Biochemist: The target is a cyclase/dehydrase from Ectothiorhodospiraceae: MPSISRSELVPYTAVEIYDLVNDVARYPEFIPWCKECEILETSEDTTRARMTFAKGGMEKSFVTANRHQRGKMIDIRLVEGPFQRLEGYWRFRDLGESASKVTLDMEFEFSNRIVAYAFGKVFTQVANTLVDSFARRAREVYGERDVL

The starting antibody Fv is: VH: QVQLTESGPGLVAPSQSLSITCTVSGFSLTDYAVHWVRQPPGKGLEWLVVIGYFGGTRYNSALKSRLSISKDNSKSQVFLKMNSLQTDDTAMYYCARGSPMDYWGQGTTLTVSS VL: DIELTQSPATLSVTPGDSVSLSCRASQSISNKLHWYQQKSHESPRLLIKYASMSLSGIPSRFSGSGSGTDFTLSINSVETEDFGMYFCQQDFGTTLTFGGGTKLEIK

Here is the predicted structure of the unmutated complex.
Amino acid sequence: MPSISRSELVPYTAVEIYDLVNDVARYPEFIPWCKECEILETSEDTTRARMTFAKGGMEKSFVTANRHQRGKMIDIRLVEGPFQRLEGYWRFRDLGESASKVTLDMEFEFSNRIVAYAFGKVFTQVANTLVDSFARRAREVYGERDVL
Amino acid sequence: QVQLTESGPGLVAPSQSLSITCTVSGFSLTDYAVHWVRQPPGKGLEWLVVIGYFGGTRYNSALKSRLSISKDNSKSQVFLKMNSLQTDDTAMYYCARGSPMDYWGQGTTLTVSS
Amino acid sequence: DIELTQSPATLSVTPGDSVSLSCRASQSISNKLHWYQQKSHESPRLLIKYASMSLSGIPSRFSGSGSGTDFTLSINSVETEDFGMYFCQQDFGTTLTFGGGTKLEIK
Repeated sequence: MPSISRSELVPYTAVEIYDLVNDVARYPEFIPWCKECEILETSEDTTRARMTFAKGGMEKSFVTANRHQRGKMIDIRLVEGPFQRLEGYWRFRDLGESASKVTLDMEFEFSNRIVAYAFGKVFTQVANTLVDSFARRAREVYGERDVL
Repeated sequence: QVQLTESGPGLVAPSQSLSITCTVSGFSLTDYAVHWVRQPPGKGLEWLVVIGYFGGTRYNSALKSRLSISKDNSKSQVFLKMNSLQTDDTAMYYCARGSPMDYWGQGTTLTVSS
Repeated sequence: DIELTQSPATLSVTPGDSVSLSCRASQSISNKLHWYQQKSHESPRLLIKYASMSLSGIPSRFSGSGSGTDFTLSINSVETEDFGMYFCQQDFGTTLTFGGGTKLEIK
């Protein structure tokens, strides 16, 4: 069963990074192969969204239902898509006044071997680079900051 | 030095299509999103579209059916197309880097007139 | 789409005065509000991002405040180079929108 566990220290506050991660509508701007994202439903602590990934001739979409607490966590659950299961958990923790630790844990299993072959390399590469993608996005949005 | 430069046809007849190009230097299109924004003479600013590092897009909902955006990373160029032009599409067209937009081109004027 | 209403439409001042420009959103946009300056015949210039974040190269007399629906750009001791148009812009909704602008002019 494929799984991702990544942590990174970033020179941005927990709320600053959380706000980028939770703003799924902007993912097409900076997430590899994310063609579009549609918000289906949103509230103070929930977001349901459809994401479409495309590379070459491959295009696949899936829907997640996220529960979230600003500056603290985002819990990701699959609603529908080419997975048997998809679960993710973001954690954000301030380190002093200007830095934070960002953690992503994700487990996923594709629907079958054909899906795993066609879509699995793209999705796994995106998932493995997500923390780096948000750290890079933070530089564009908030400006470069130095970390010791 | 970060620079963006727009180029386009200047004058276009109604019902025709616009094609304008944004040429960038001092940064890579794989590192920054690029937006198109227009400004009719003497009026405010209207956001049109953004294209991301890897080609993902987000469009102004009111204009989505008439707009398309693409880019060529190796040529450092972003392309905007707008179909079915009318006289009220007359404006200065800017490209701008980043979210928020920290560097802007000088703009190119489009006049839609018979 | 999220509407931004700027007031006043025109603000006439003498150099040295301190002023406040208002931007109000039709719904809460958290802190996702940016301010731009546009002088005659020039492109917009980003002044303030995320309601209150300073930018390198922008004079310290410019500051921003607010969250939710009500936002303010403050200019402490206006200089002659500051006259021009000021626009707010939101980055919360799917479509980015700008306010109608405030013209800052010499009295």

Structural biologist: All structures and binding effects here are computed predictions rather than bench measurements.

Biochemist: Numbering sequentially along each chain, take VH T30S. Before I order it, does it hurt binding?

Structural biologist: No, it's predicted to be essentially neutral. VH T30 makes a backbone hydrogen bond with target R136, while serine makes no steady contact, so that bond seems dispensable. The starting design remains the running best.

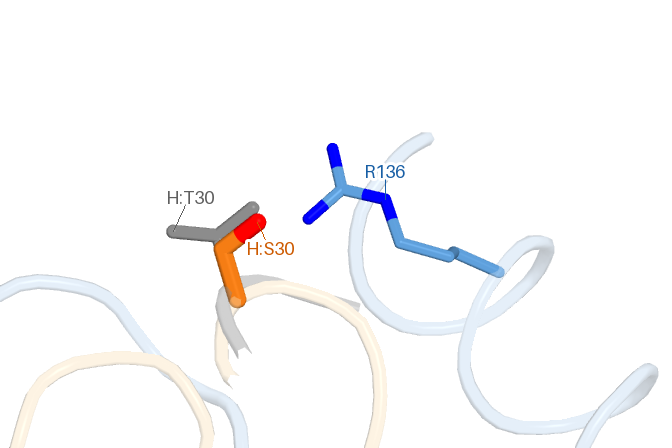
VH T30S beside target R136, with the old side chain gray, the new one orange and target residues blue. Throughout, dashed lines are the polar contacts of just the one model drawn; the description keeps to bonds found in a majority of the models.

Biochemist: Does the antibody bind better with VH F54Y?

Structural biologist: Yes, better, by prediction. This CDR-H2 ring still rests against target F30, I31 and P32, and now also hydrogen-bonds to target R136. The hydroxyl probably adds a polar anchor without sacrificing hydrophobic packing. This candidate becomes the running best.

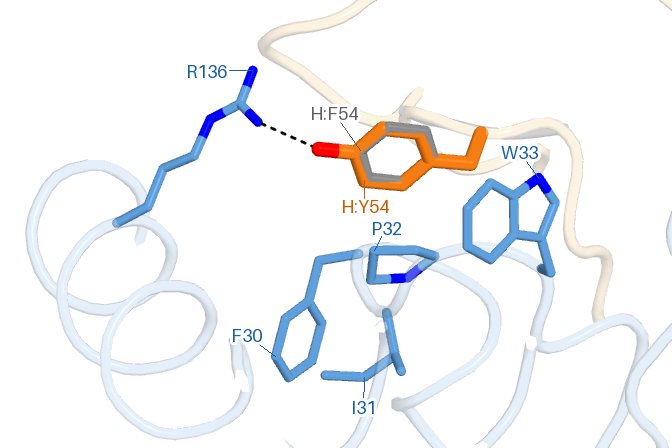
VH F54Y with target F30, I31, P32, W33 and R136.

Biochemist: How does VH G98I stack up against the running best?

Structural biologist: Far behind in predicted binding. In CDR-H3, glycine only grazes target E140. Isoleucine presses against target E140 and V141, but VH S99 loses its hydrogen bonds to target E29 and E140, and VL D91 its salt bridge to target R26. The bulk may unseat the loop, outweighing contacts gained elsewhere.

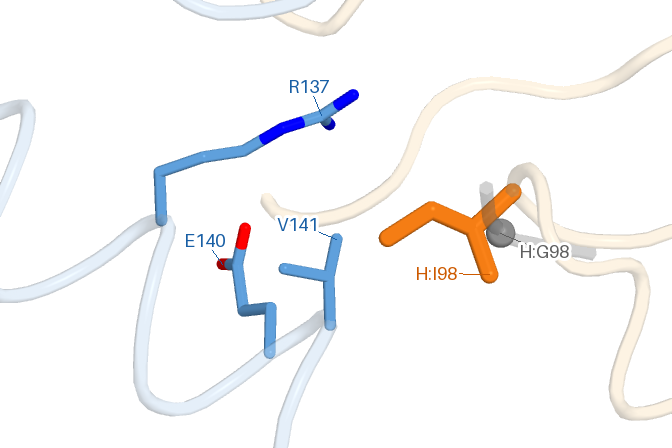
VH G98I with target R137, E140 and V141.

Biochemist: Rank VH T30N against the running best: which binds more strongly?

Structural biologist: Neither; the predictions look equivalent. Asparagine keeps the backbone hydrogen bond to target R136, though VL F92 loses its own to target R26. This CDR-H1 position seems tolerant of small polar residues. Threonine stays.

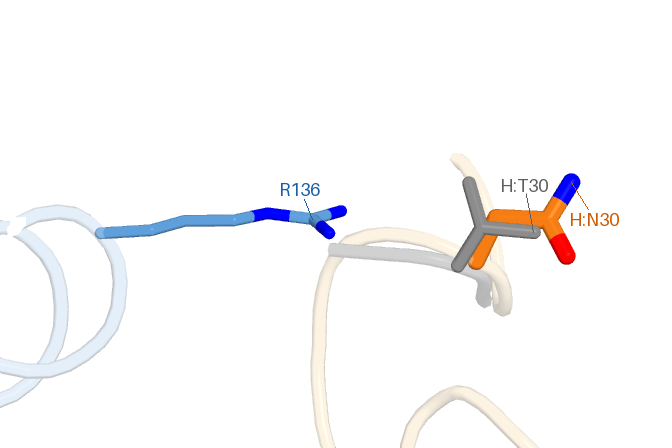
VH T30N beside target R136.

Biochemist: Suppose VH G98F were present. Would this be a poorer binder?

Structural biologist: Yes, a poorer one, as modelled. The ring lies against target E140, which glycine hardly reaches, but VH Y32 loses its packing there and VH S99 its backbone hydrogen bond. The bond from VH Y54 to target R136 goes too. The ring apparently displaces useful neighbors.

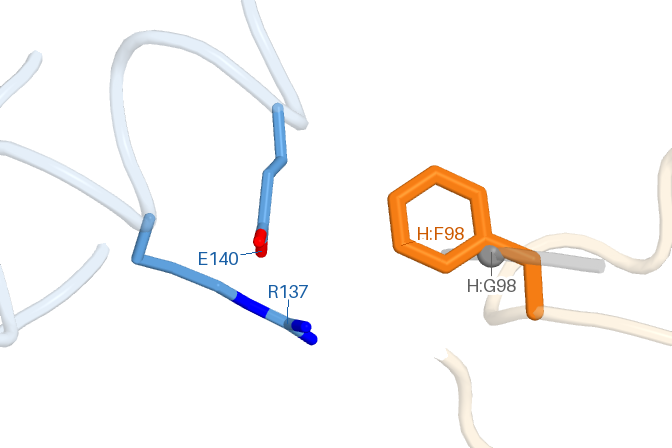
VH G98F with target R137 and E140.

Biochemist: Before VH S99Q goes on the order sheet, does it hurt binding?

Structural biologist: Yes, predicted binding suffers. This CDR-H3 serine hydrogen-bonds to target E29. Glutamine bonds to target R137 instead, keeping the backbone bond to target E140, and the salt bridge between VL D91 and target R26 disappears. The longer side chain seems a poorer fit.

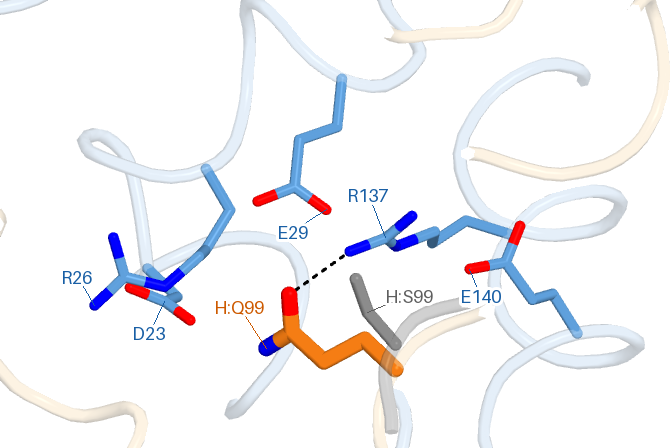
VH S99Q with target D23, R26, E29, R137 and E140.

Biochemist: Is binding better with VL G93K?

Structural biologist: No, it's predicted to be far worse. The backbone hydrogen bond from this CDR-L3 position to target R26 survives, while VH S99 loses its bond to target E140. Lysine may be repelled by the positively charged arginine, or the loop may need glycine's flexibility. The contacts alone don't explain so large a drop.

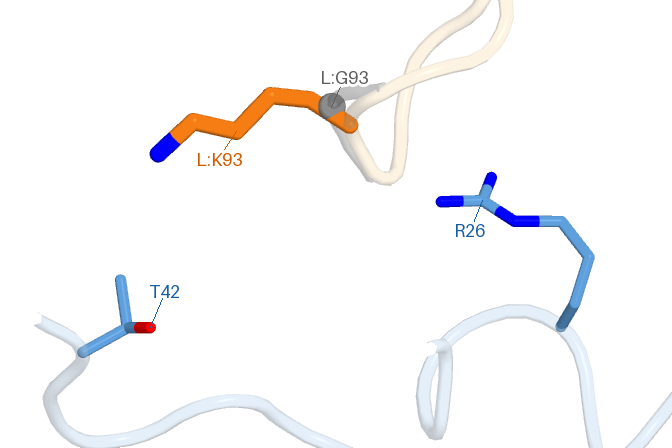
VL G93K with target R26 and T42.

Biochemist: Where does VH S99T stand against the running best?

Structural biologist: Behind it, by prediction. Threonine keeps the hydrogen bond to target E29 but loses the backbone bond to target E140. Although VH A33 and VH Y53 gain packing against target E29, the extra methyl may nudge the backbone out of position. Serine stays.

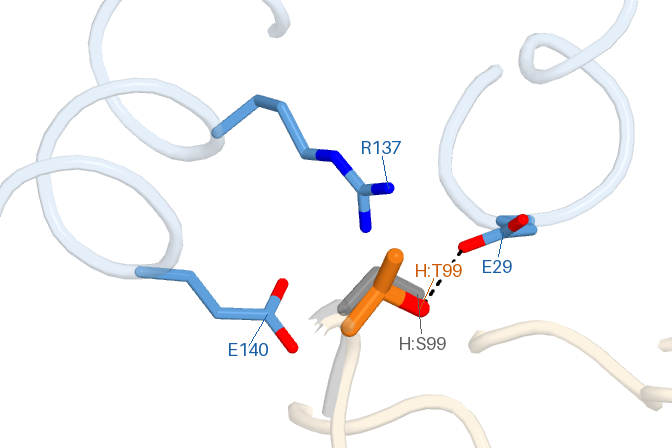
VH S99T with target E29, R137 and E140.

Biochemist: Which binds more strongly, VH Y32V or the running best?

Structural biologist: Neither; their computed binding is about equal. Valine sits against target E140 as tyrosine does, so this CDR-H1 contact apparently needs no aromatic ring. The running best still carries only VH F54Y.

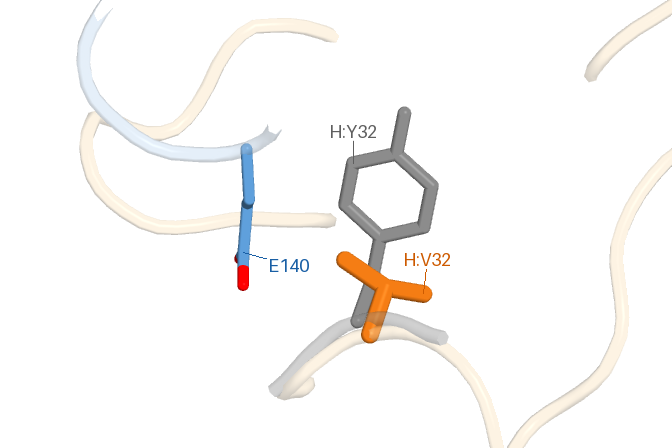
VH Y32V beside target E140.

Biochemist: Suppose VH G55D, VH G56E and VL Y50F were present together. Would the binder be poorer?

Structural biologist: No, it's predicted to be better. In CDR-H2, VH D55 has no lasting contact, like the glycine it replaces. VH E56 settles against target P28 and K35, which glycine only brushes, and its negative charge may suit that lysine. In CDR-L2, VL F50 keeps tyrosine's packing against target V141 and Y142.

Elsewhere, VH A33 gains a backbone hydrogen bond to target E140, VH T57 loses one to target K35, and VL D91 loses its salt bridge. This candidate alone can't apportion credit, and all three changes carry forward.

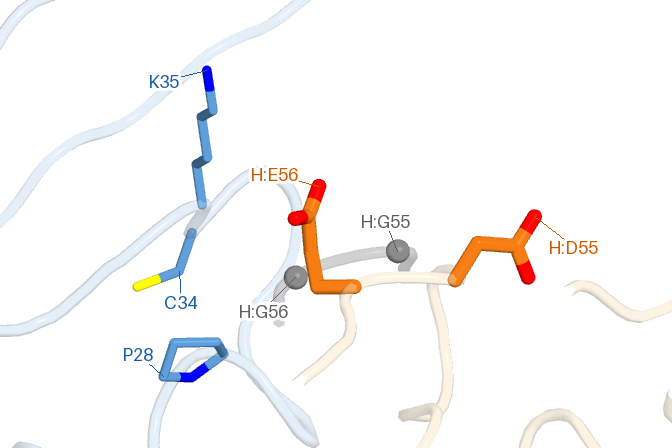
VH G56E and VH G55D with target P28, C34 and K35.

Biochemist: How does the reversal VL F50Y compare with the running best?

Structural biologist: It falls far behind in the predictions. Both rings contact target V141 and Y142, and VL F92 loses its backbone bond to target R26, which hardly explains the gap. Perhaps the hydroxyl is costly to bury against that hydrophobic patch. Phenylalanine appears to matter in this background, and it stays.

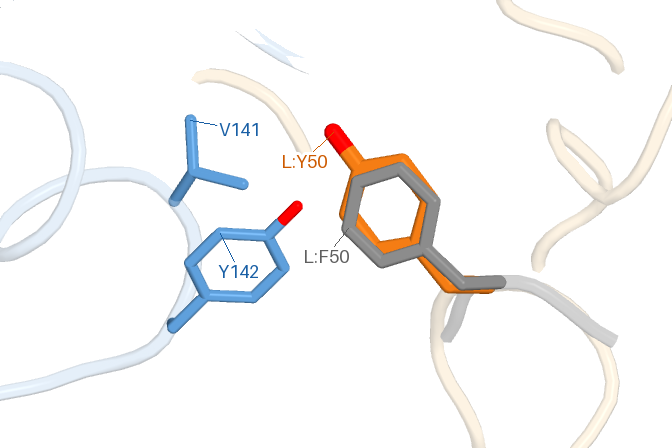
VL F50Y with target V141 and Y142.

Biochemist: Rank VH A33T against the running best: which is stronger?

Structural biologist: The candidate is predicted to be stronger. Threonine keeps alanine's backbone bond to target E140, adds another hydrogen bond to it, and nestles against target E29 and E140. Its hydroxyl and methyl plausibly suit the glutamates' charged tips and carbon stems. At target R26, VL D91 regains its salt bridge while VL F92 loses its backbone bond. This change joins the running best.

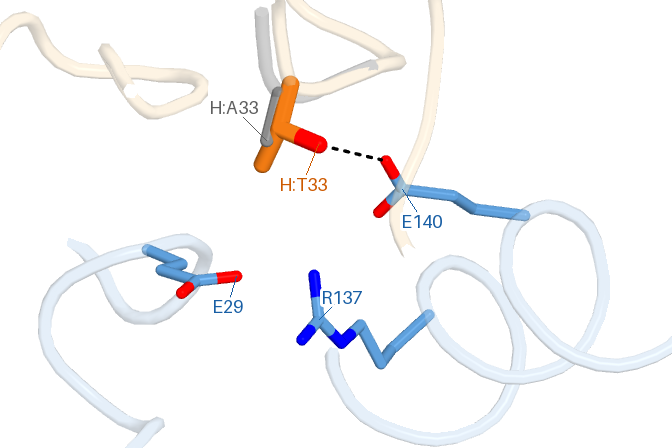
VH A33T with target E29, R137 and E140.

Biochemist: With VH G52L present, would the binder be poorer?

Structural biologist: Yes, far poorer, by prediction. This CDR-H2 glycine just skims target E29. With leucine, the antibody can't be placed reliably, so there are no new contacts to interpret. Lack of room is only a guess.

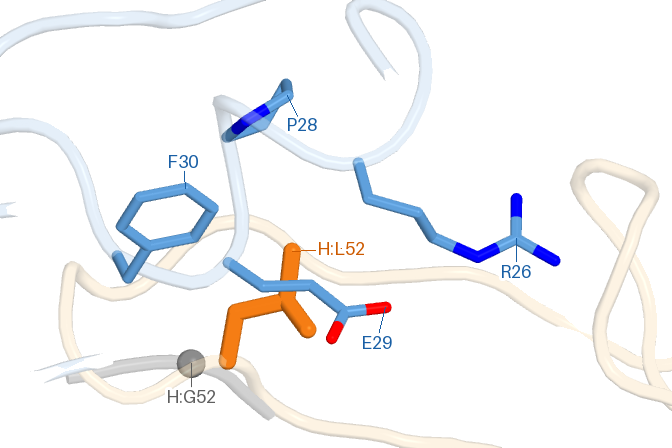
VH G52L laid onto the earlier design's pose, with target R26, P28, E29 and F30.

Biochemist: Before I order VH G98W, does it hurt binding?

Structural biologist: Yes, modelled binding suffers. Tryptophan leans on target E140, and VH S99 gains a bond to that residue's backbone but loses its bond to target E29. VH T33 also loses its packing against target E29, and VH E56 against target K35. Again, bulk seems to disturb the neighbors, so glycine stays.

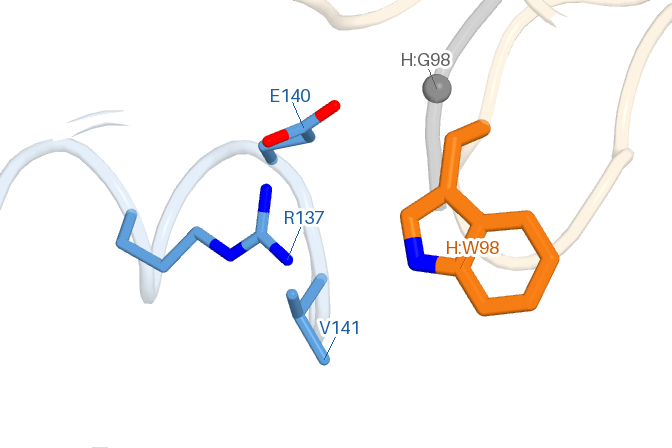
VH G98W with target R137, E140 and V141.

Biochemist: Which design is best overall?

Structural biologist: The one with VH A33T, VH F54Y, VH G55D, VH G56E and VL Y50F. Its interface is confidently modelled, and it's predicted to bind far better than the start: VH: QVQLTESGPGLVAPSQSLSITCTVSGFSLTDYTVHWVRQPPGKGLEWLVVIGYYDETRYNSALKSRLSISKDNSKSQVFLKMNSLQTDDTAMYYCARGSPMDYWGQGTTLTVSS VL: DIELTQSPATLSVTPGDSVSLSCRASQSISNKLHWYQQKSHESPRLLIKFASMSLSGIPSRFSGSGSGTDFTLSINSVETEDFGMYFCQQDFGTTLTFGGGTKLEIK

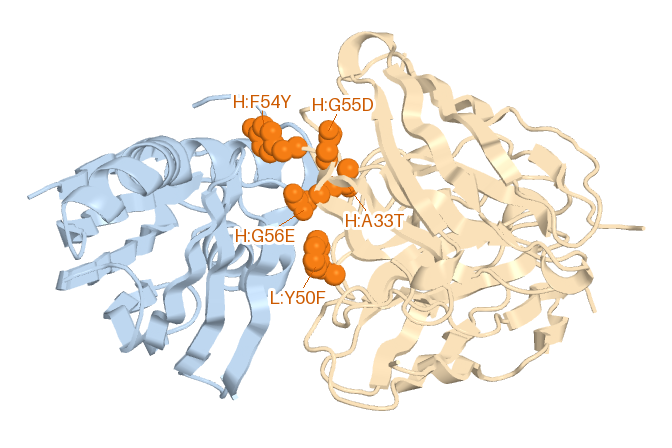
The whole final complex, target pale blue and binder pale orange, with side chains that differ from the start as orange spheres.

Biochemist: What does this target want from a binder?

Structural biologist: The predictions favor small hydroxyl-bearing residues, VH T33 and VH S99, bonding around target E29 and E140 alongside VH Y53. Rings cover the hydrophobic patches: VH Y54 on target F30, I31 and P32, where a hydroxyl can reach target R136, and VL F50, without a hydroxyl, on target V141 and Y142.

Salt bridges pair VH D31, VH R58, VL K32 and VL D91 with target R136, E29, D23 and R26 respectively, though no candidate varies them. The acidic VH D55 and VH E56 have no separately established benefit, and VH positions 30 and 32 tolerate the replacements tried.

The predictions disfavor bulk at VH G52 or VH G98, lysine at VL G93, and a longer or branched residue at VH S99. Added packing seems to help most when the hydrogen bonds to target E29 and E140 stay intact.